Scientist: The target is a Toprim domain-containing protein from Candidatus Woesearchaeota: MRKIQNIKMFYTQQELLELLNKIKEEDILIIVEGKKDKAALENFEIKNIKILNGKDIWNRCEEIAQNNEEVIILTDFDKKGKELYSKIAKNCEKLGIKVNKIYREQLQKHTKLSHIEGLKTYMENLE

The starting minibinder is: QFLSEEEAIEKVKEMLRKSSSAESFEEAFEFARKYASKKSRWKVMEVIMKEERKARRRARSSSSSSSSSSSQ

Predicted structure:
Amino acid sequence: MRKIQNIKMFYTQQELLELLNKIKEEDILIIVEGKKDKAALENFEIKNIKILNGKDIWNRCEEIAQNNEEVIILTDFDKKGKELYSKIAKNCEKLGIKVNKIYREQLQKHTKLSHIEGLKTYMENLE
Amino acid sequence: QFLSEEEAIEKVKEMLRKSSSAESFEEAFEFARKYASKKSRWKVMEVIMKEERKARRRARSSSSSSSSSSSQ
């Protein structure tokens, strides 16, 4: 492996599964973009999920704030997904909702995953 | 010559029924990496992790009747 790999180690299958189990145990509301993203996470028994399609973000975040003090945002890691992440995060923060960045950042740093909907196939192909 | 999902799960459960030591869990993970089919390996690992969590809860409950846990 190259020197950069020692700084940006990618998760093994076991390590990724450990991270997903931590996400499940936190039971913090997870915001995703669509039904396929939700289904991908449900394969790993992660169930506290709300779909937010990018329209009327403020009102959707107001609804979330009624029952949630903290969220995890798992939109895709491509350009569009990062832009959607930023929009949702800004609105959540203005409403006093804590944006937990830990798990998104770990996935971004330690996996080659680009789309949340591909999580199961990505897991199956890991070593 | 990979085992089916069901066969691999059955084998790791048998291994862990005999012993719940740290070495037994590591052996079970090695078994999954070596003998579980590619598509099912993560599911076999999840079974091992569930058993590991159960064992940690049992050990914590037994020893932690201790003490300074103000939440207990």

Colleague: All structures and outcomes here come from computation, not experiment.

Scientist: Which way do the binder swaps F29M and E52R shift affinity?

Colleague: Upward; predicted affinity rises, and this becomes the working design. M29, in helix 2, rests against the target's Q14 as phenylalanine did. R52, in helix 3, only grazes the target's E18, but replacing a negative charge near that glutamate may help.

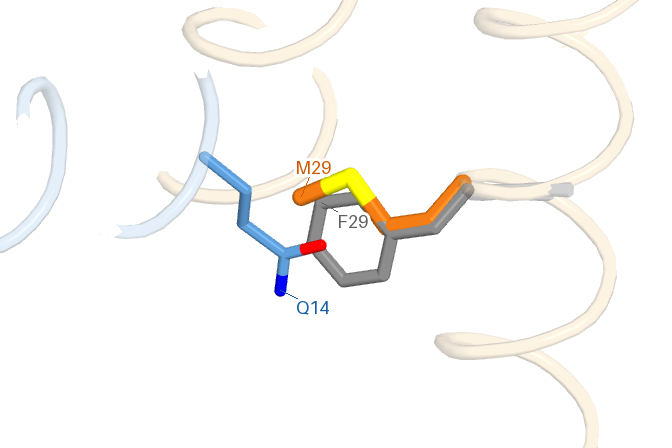
F29M beside the target's Q14, with the old side chain gray, the new one orange and target residues blue. Each close-up shows one of several predicted models, with close polar atoms joined by dashes; only those that persist from model to model count as bonds in the text.

Scientist: Do R33Q, K38F, E46R and M49K together raise binding?

Colleague: They don't; predicted binding falls sharply, with no reliable pose. R33 hydrogen-bonded to the target's Q14, K38 lay against its E124 and N125, and E46 paired with its K24. M49 covered the target's L17, where a charged lysine plausibly fits poorly.

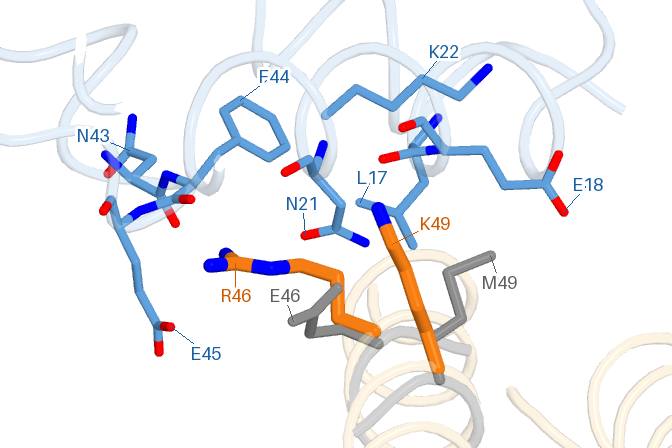
M49K and E46R overlaid on the earlier pose, near the target's L17, E18, N21 and E45.

Scientist: Is K39A with R41G a gain, a loss or neutral?

Colleague: A large predicted loss, leaving the placement uncertain. Loop residue K39 only brushed the target's E124, while R41 leaned on its Q13. Glycine removes that side chain and may loosen helix 3.

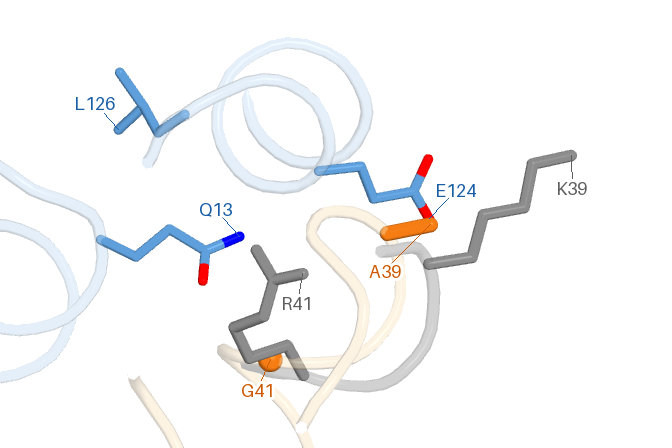
R41G and K39A near the target's Q13, E124 and L126.

Scientist: Where do E46L and K50L take affinity?

Colleague: Downward, steeply, in the prediction. L46 reaches the target's L17 and F44, and L50 its K24. But E46's bonds to the target's N21 and K24 disappear, as does K50's salt bridge to its E45. The new packing apparently cannot compensate.

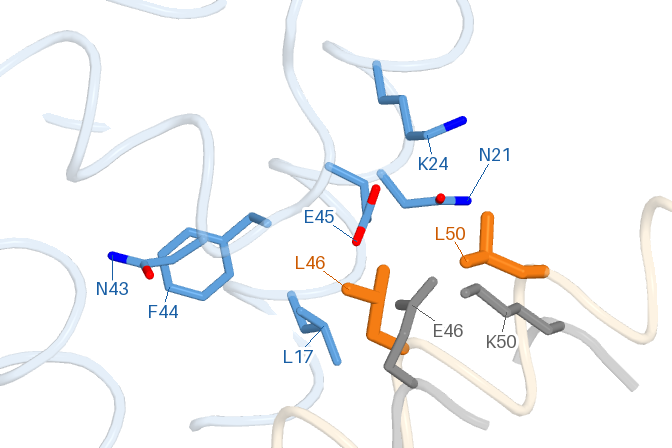
E46L and K50L among the target's L17, K24, F44 and E45.

Scientist: Does M29Q with R53A improve binding?

Colleague: It doesn't; modelled binding is much weaker. Q29 hydrogen-bonds to the target's Q14, but the binder's R33 and M45 lose hold of that residue. A53 also gives up arginine's salt bridge to the target's E25.

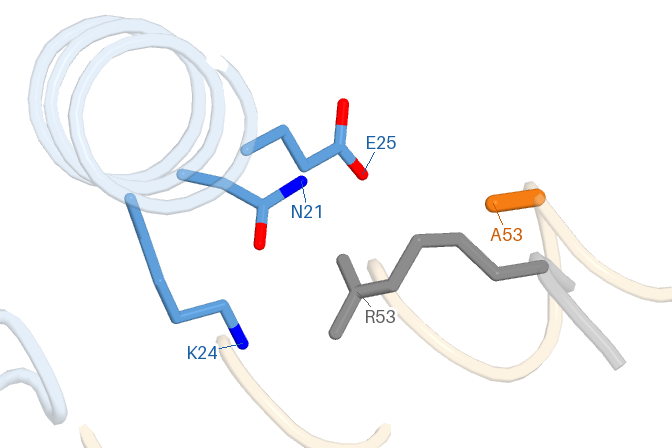
R53A opposite the target's N21, K24 and E25.

Scientist: How would you label K38L with K50L?

Colleague: A large computed loss, with no dependable pose. These lysines met the target's E124 and E45 respectively, and leucine offers acidic neighbors no complementary charge. Both designs containing K50L fare badly, though neither isolates it.

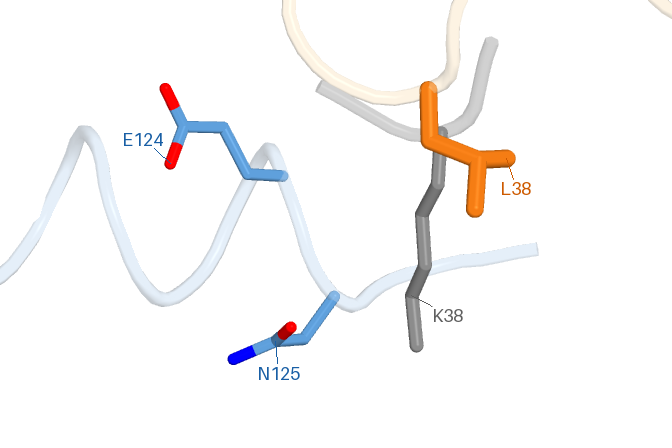
K38L near the target's E124 and N125.

Scientist: Which way does affinity move with K39A and E46Y?

Colleague: Downward; it likely drops. A39 still skims the target's E124. Y46 lies against the target's L17, N21, F44 and E45 and hydrogen-bonds to F44's backbone, but the salt bridge to its K24 is gone. Broader contact doesn't ensure a better design.

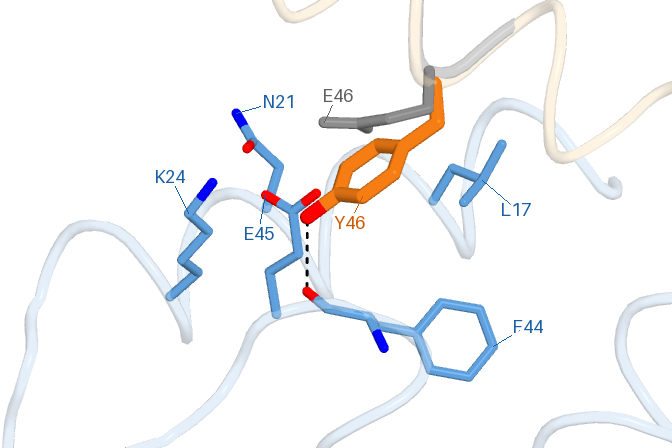
E46Y among the target's L17, N21, K24, F44 and E45.

Scientist: Do M29Q, K38Q, W42R and R53T strengthen binding?

Colleague: They don't; the prediction is far weaker, without a settled pose. W42, in helix 3, sat against the target's Q13, F44 and M123, a partly greasy patch that probably suits arginine badly. The other swaps disturb contacts with the target's Q14, E124 and E25.

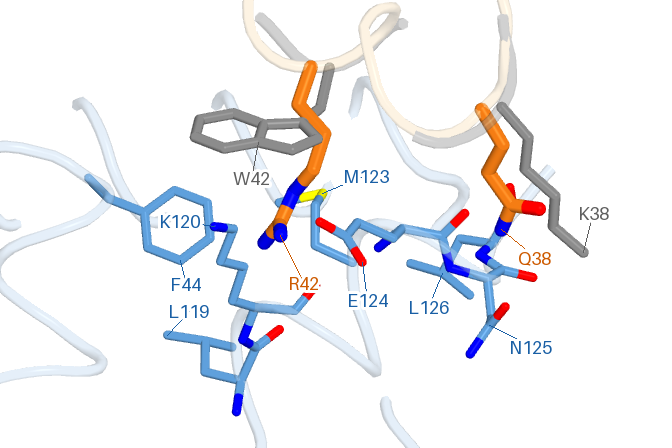
W42R and K38Q overlaid on the earlier pose, near the target's F44, M123 and E124.

Scientist: Gain, loss or neutral for R33Y, R41Y, W42Y and R53A?

Colleague: A heavy predicted loss, and no trustworthy pose. Tyrosine keeps position 42 aromatic, but the arginines that met the target's Q14, Q13 and E25 all go, so the blame can't be assigned.

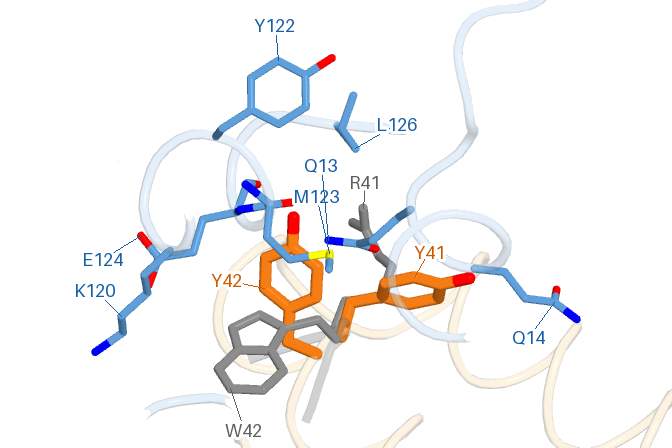
W42Y and R41Y overlaid on the earlier pose, near the target's Q13, M123 and E124.

Scientist: What do E46M and R53N do to affinity?

Colleague: It likely rises, making this the working design. M46 trades glutamate's polar bonds for packing against the target's L17, F44 and E45, ending a like-charge encounter with the last. N53 hydrogen-bonds to the target's N21 and E25, and no longer puts positive charge near its K24. Relieving either repulsion could help.

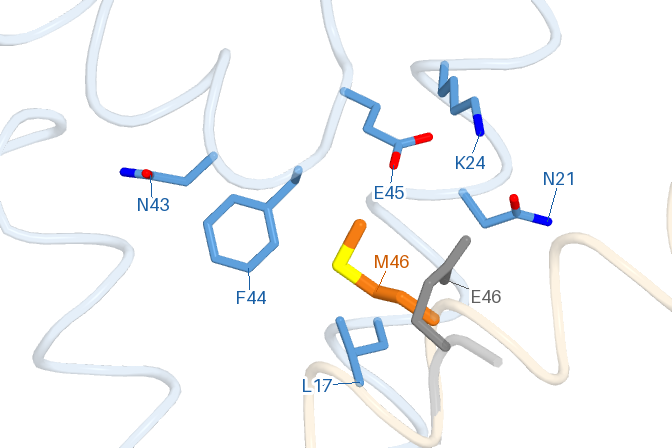
E46M beside the target's L17, F44 and E45.

Scientist: Do N53I and R57H raise binding?

Colleague: They don't; they lower it in the model. Isoleucine cannot make N53's hydrogen bonds and hardly reaches the target's N21 and E25. Further along helix 3, H57 drops arginine's salt bridge to that same glutamate, leaving this polar patch poorly matched.

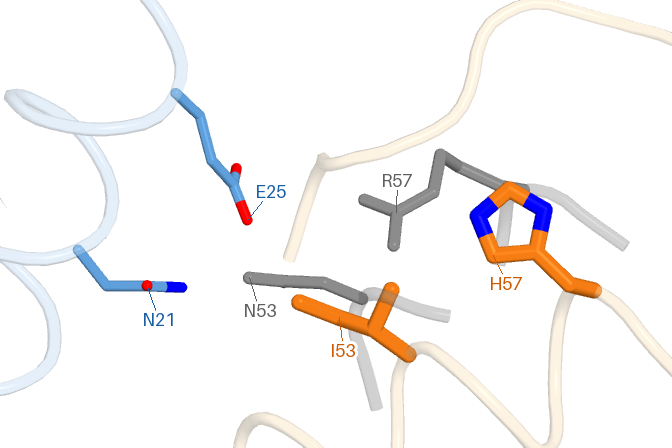
N53I and R57H facing the target's N21 and E25.

Scientist: How do you class K38R with R52M?

Colleague: As a predicted loss. R38 keeps the salt bridge K38 now makes with the target's E127, and adds hydrogen bonds to the backbone of its N125 and L126. M52 surrenders a salt bridge to the target's E18. That may contribute, but the swaps aren't separated.

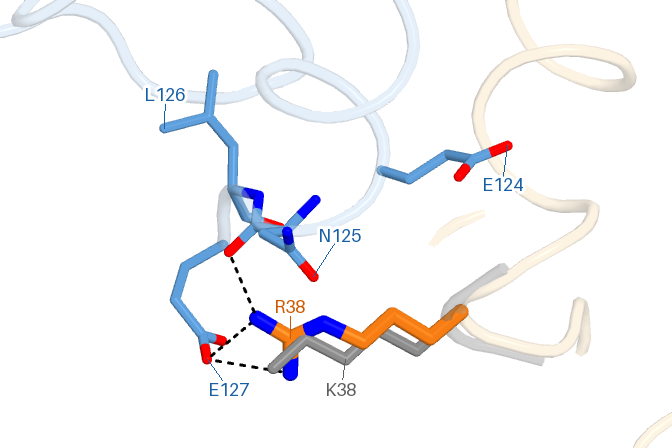
K38R beside the target's E124, N125, L126 and E127.

Scientist: Which direction for K39M, M46Q, R52K and R57V?

Colleague: Downward; expected affinity drops. Q46 touches the target's L17 and hydrogen-bonds to its N21, but leaves its F44 and E45. K52 and V57 lose the salt bridges to the target's E18 and E25, while M39 remains peripheral.

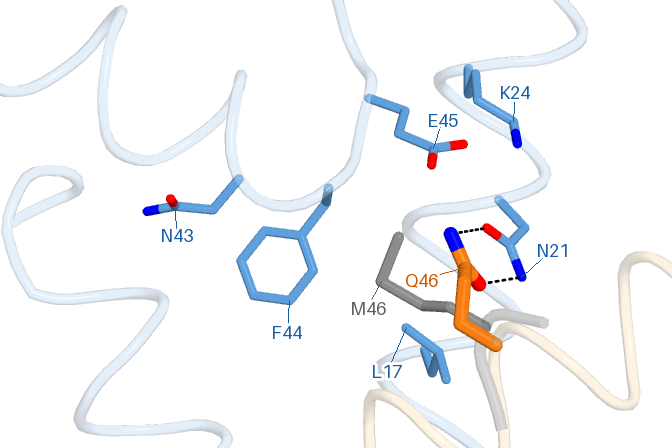
M46Q near the target's L17, N21, F44 and E45.

Scientist: Is binding stronger with M46L, M49A, R52K and N53A?

Colleague: It isn't; it is predicted to be far weaker, with no clear pose. M49 covered the target's L17, E18 and N21, and N53 bonded to its N21 and E25. Alanines probably leave that surface bare, while the other swaps alter contacts with the target's F44 and E18.

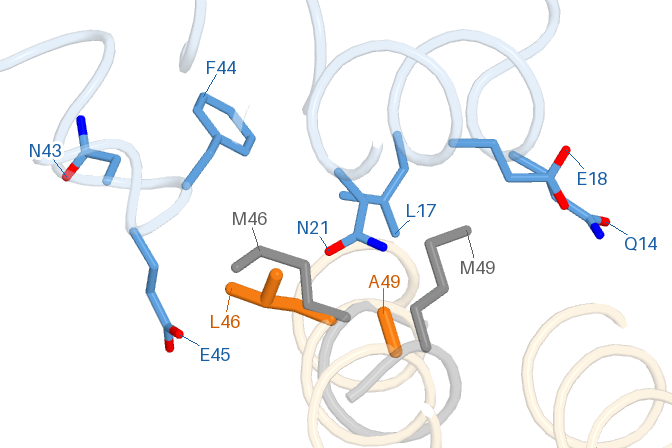
M46L and M49A near the target's L17, E18, N21 and F44.

Scientist: What label fits K38Y, W42R, M49Y and K50R?

Colleague: A large modelled loss, with the pose unresolved. K50R preserves the charge facing the target's E45, but K38Y removes the one facing its E127. Arginine again faces the target's F44 and M123, and tyrosine may crowd its L17.

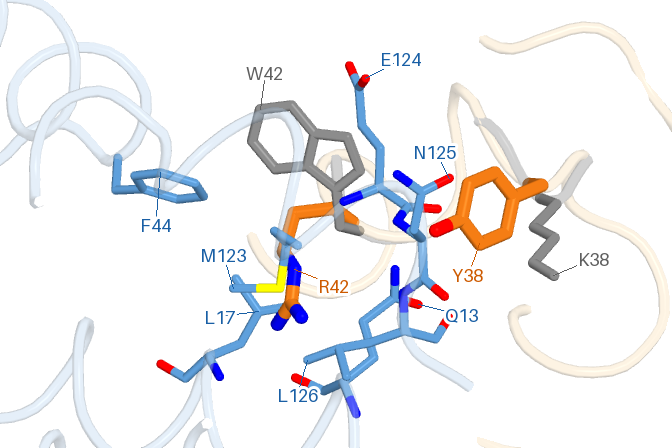
W42R and K38Y overlaid on the earlier pose, near the target's F44, M123 and E124.

Scientist: How does affinity shift with K50H and R52N?

Colleague: Sharply downward, as computed. H50 hydrogen-bonds to the target's K24 instead of pairing with its E45, and N52 loses its grip on the target's E18. A hydrogen bond seems a poor trade for those salt bridges.

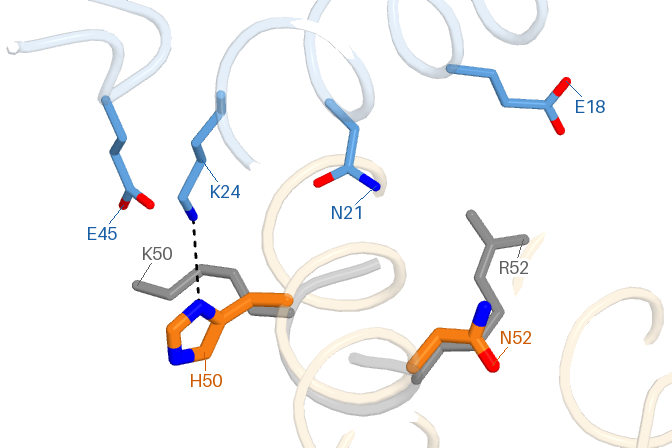
K50H and R52N near the target's E18, K24 and E45.

Scientist: Do M29Y and R41T raise binding?

Colleague: They don't; predicted binding falls. Y29 still rests on the target's Q14. T41 touches the target's Q13 but lacks the hydrogen bonds R41 now makes to it and to the backbone of the target's L126. The binder's R57 also loses its salt bridge.

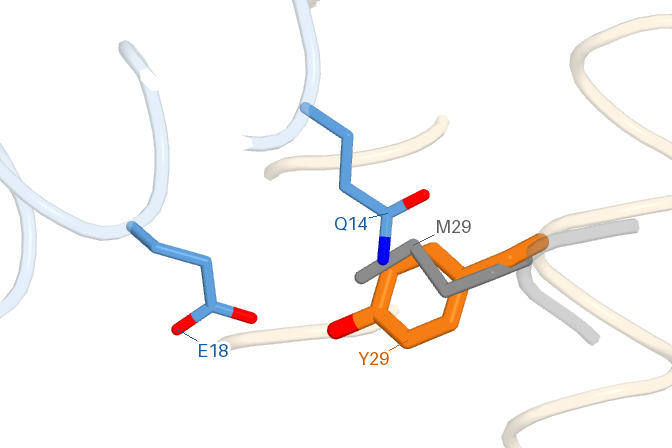
M29Y near the target's Q14 and E18.

Scientist: Gain, loss or neutral for K11R, S24T, W42V and M49L?

Colleague: A predicted gain, and the new working design. V42 keeps the target's Q13, M123 and E124, releasing its F44 and K120 but reaching its L17. L49 keeps methionine's partners, and the binder's E26 gains a hydrogen bond to the target's Q14. R11 and T24, in helices 1 and 2, make no lasting target contact. Compact nonpolar side chains may fit better, though no swap is isolated.

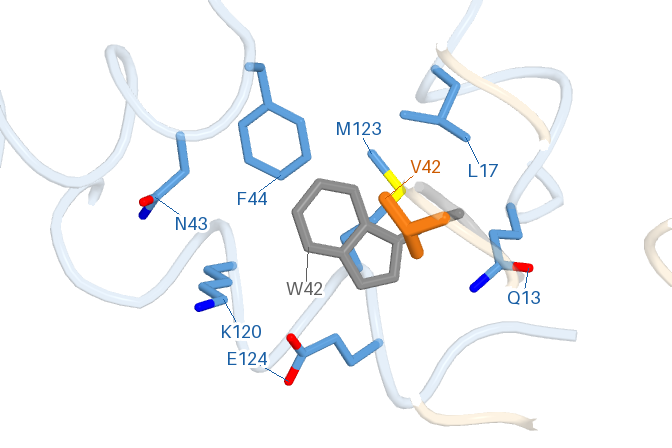
W42V among the target's Q13, L17, F44, M123 and E124.

Scientist: Which way do R52M and R57Q move affinity?

Colleague: Neither; it is likely about unchanged, so the working design stays. The salt bridges to the target's E18 and E25 both vanish, and the contacts don't explain why that costs so little. It cautions against blaming earlier losses on those bridges alone.

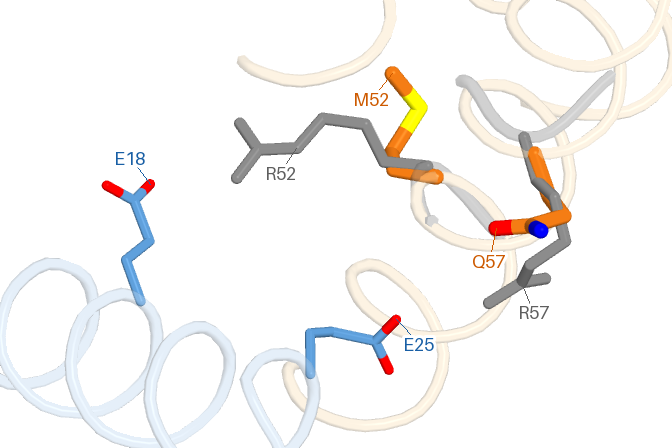
R52M and R57Q opposite the target's E18 and E25.

Scientist: Which design is best overall?

Colleague: The one carrying K11R, S24T, F29M, W42V, E46M, M49L, E52R and R53N. It is predicted to bind far better than the start, with a confidently modelled interface: QFLSEEEAIERVKEMLRKSSSAETFEEAMEFARKYASKKSRVKVMMVILKERNKARRRARSSSSSSSSSSSQ

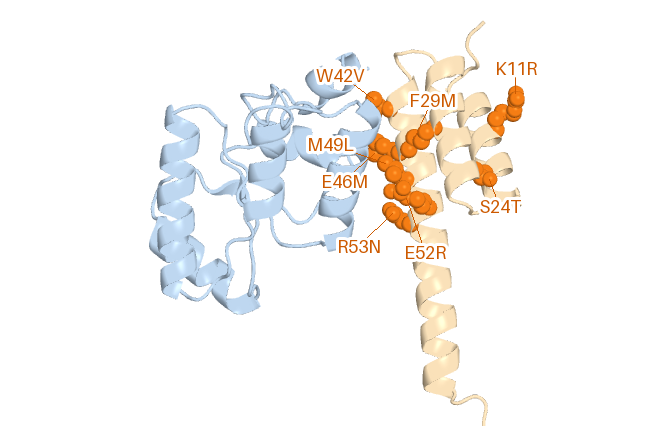
The final complex, with the target pale blue, the binder pale orange and side chains that differ from the start as orange spheres.

Scientist: What does this target want from a binder?

Colleague: The predictions favor nonpolar side chains along helix 3. The binder's V42, M45 and L49 surround the target's L17, while M46 meets its F44 and E45. From helix 2, M29 packs against the target's Q14, and E26 and R33 hydrogen-bond to it.

Around that core, they favor lysine at binder position 50 for the target's E45, and asparagine at 53 for its N21 and E25. The binder's R52 and R57 pair with target glutamates but appear replaceable in the final design.

The patterns to avoid, all seen only in combined swaps, are positive charge at binder positions 42, 46 or 49, glycine at 41, alanine at 49 or 53, and losing the charge at 50.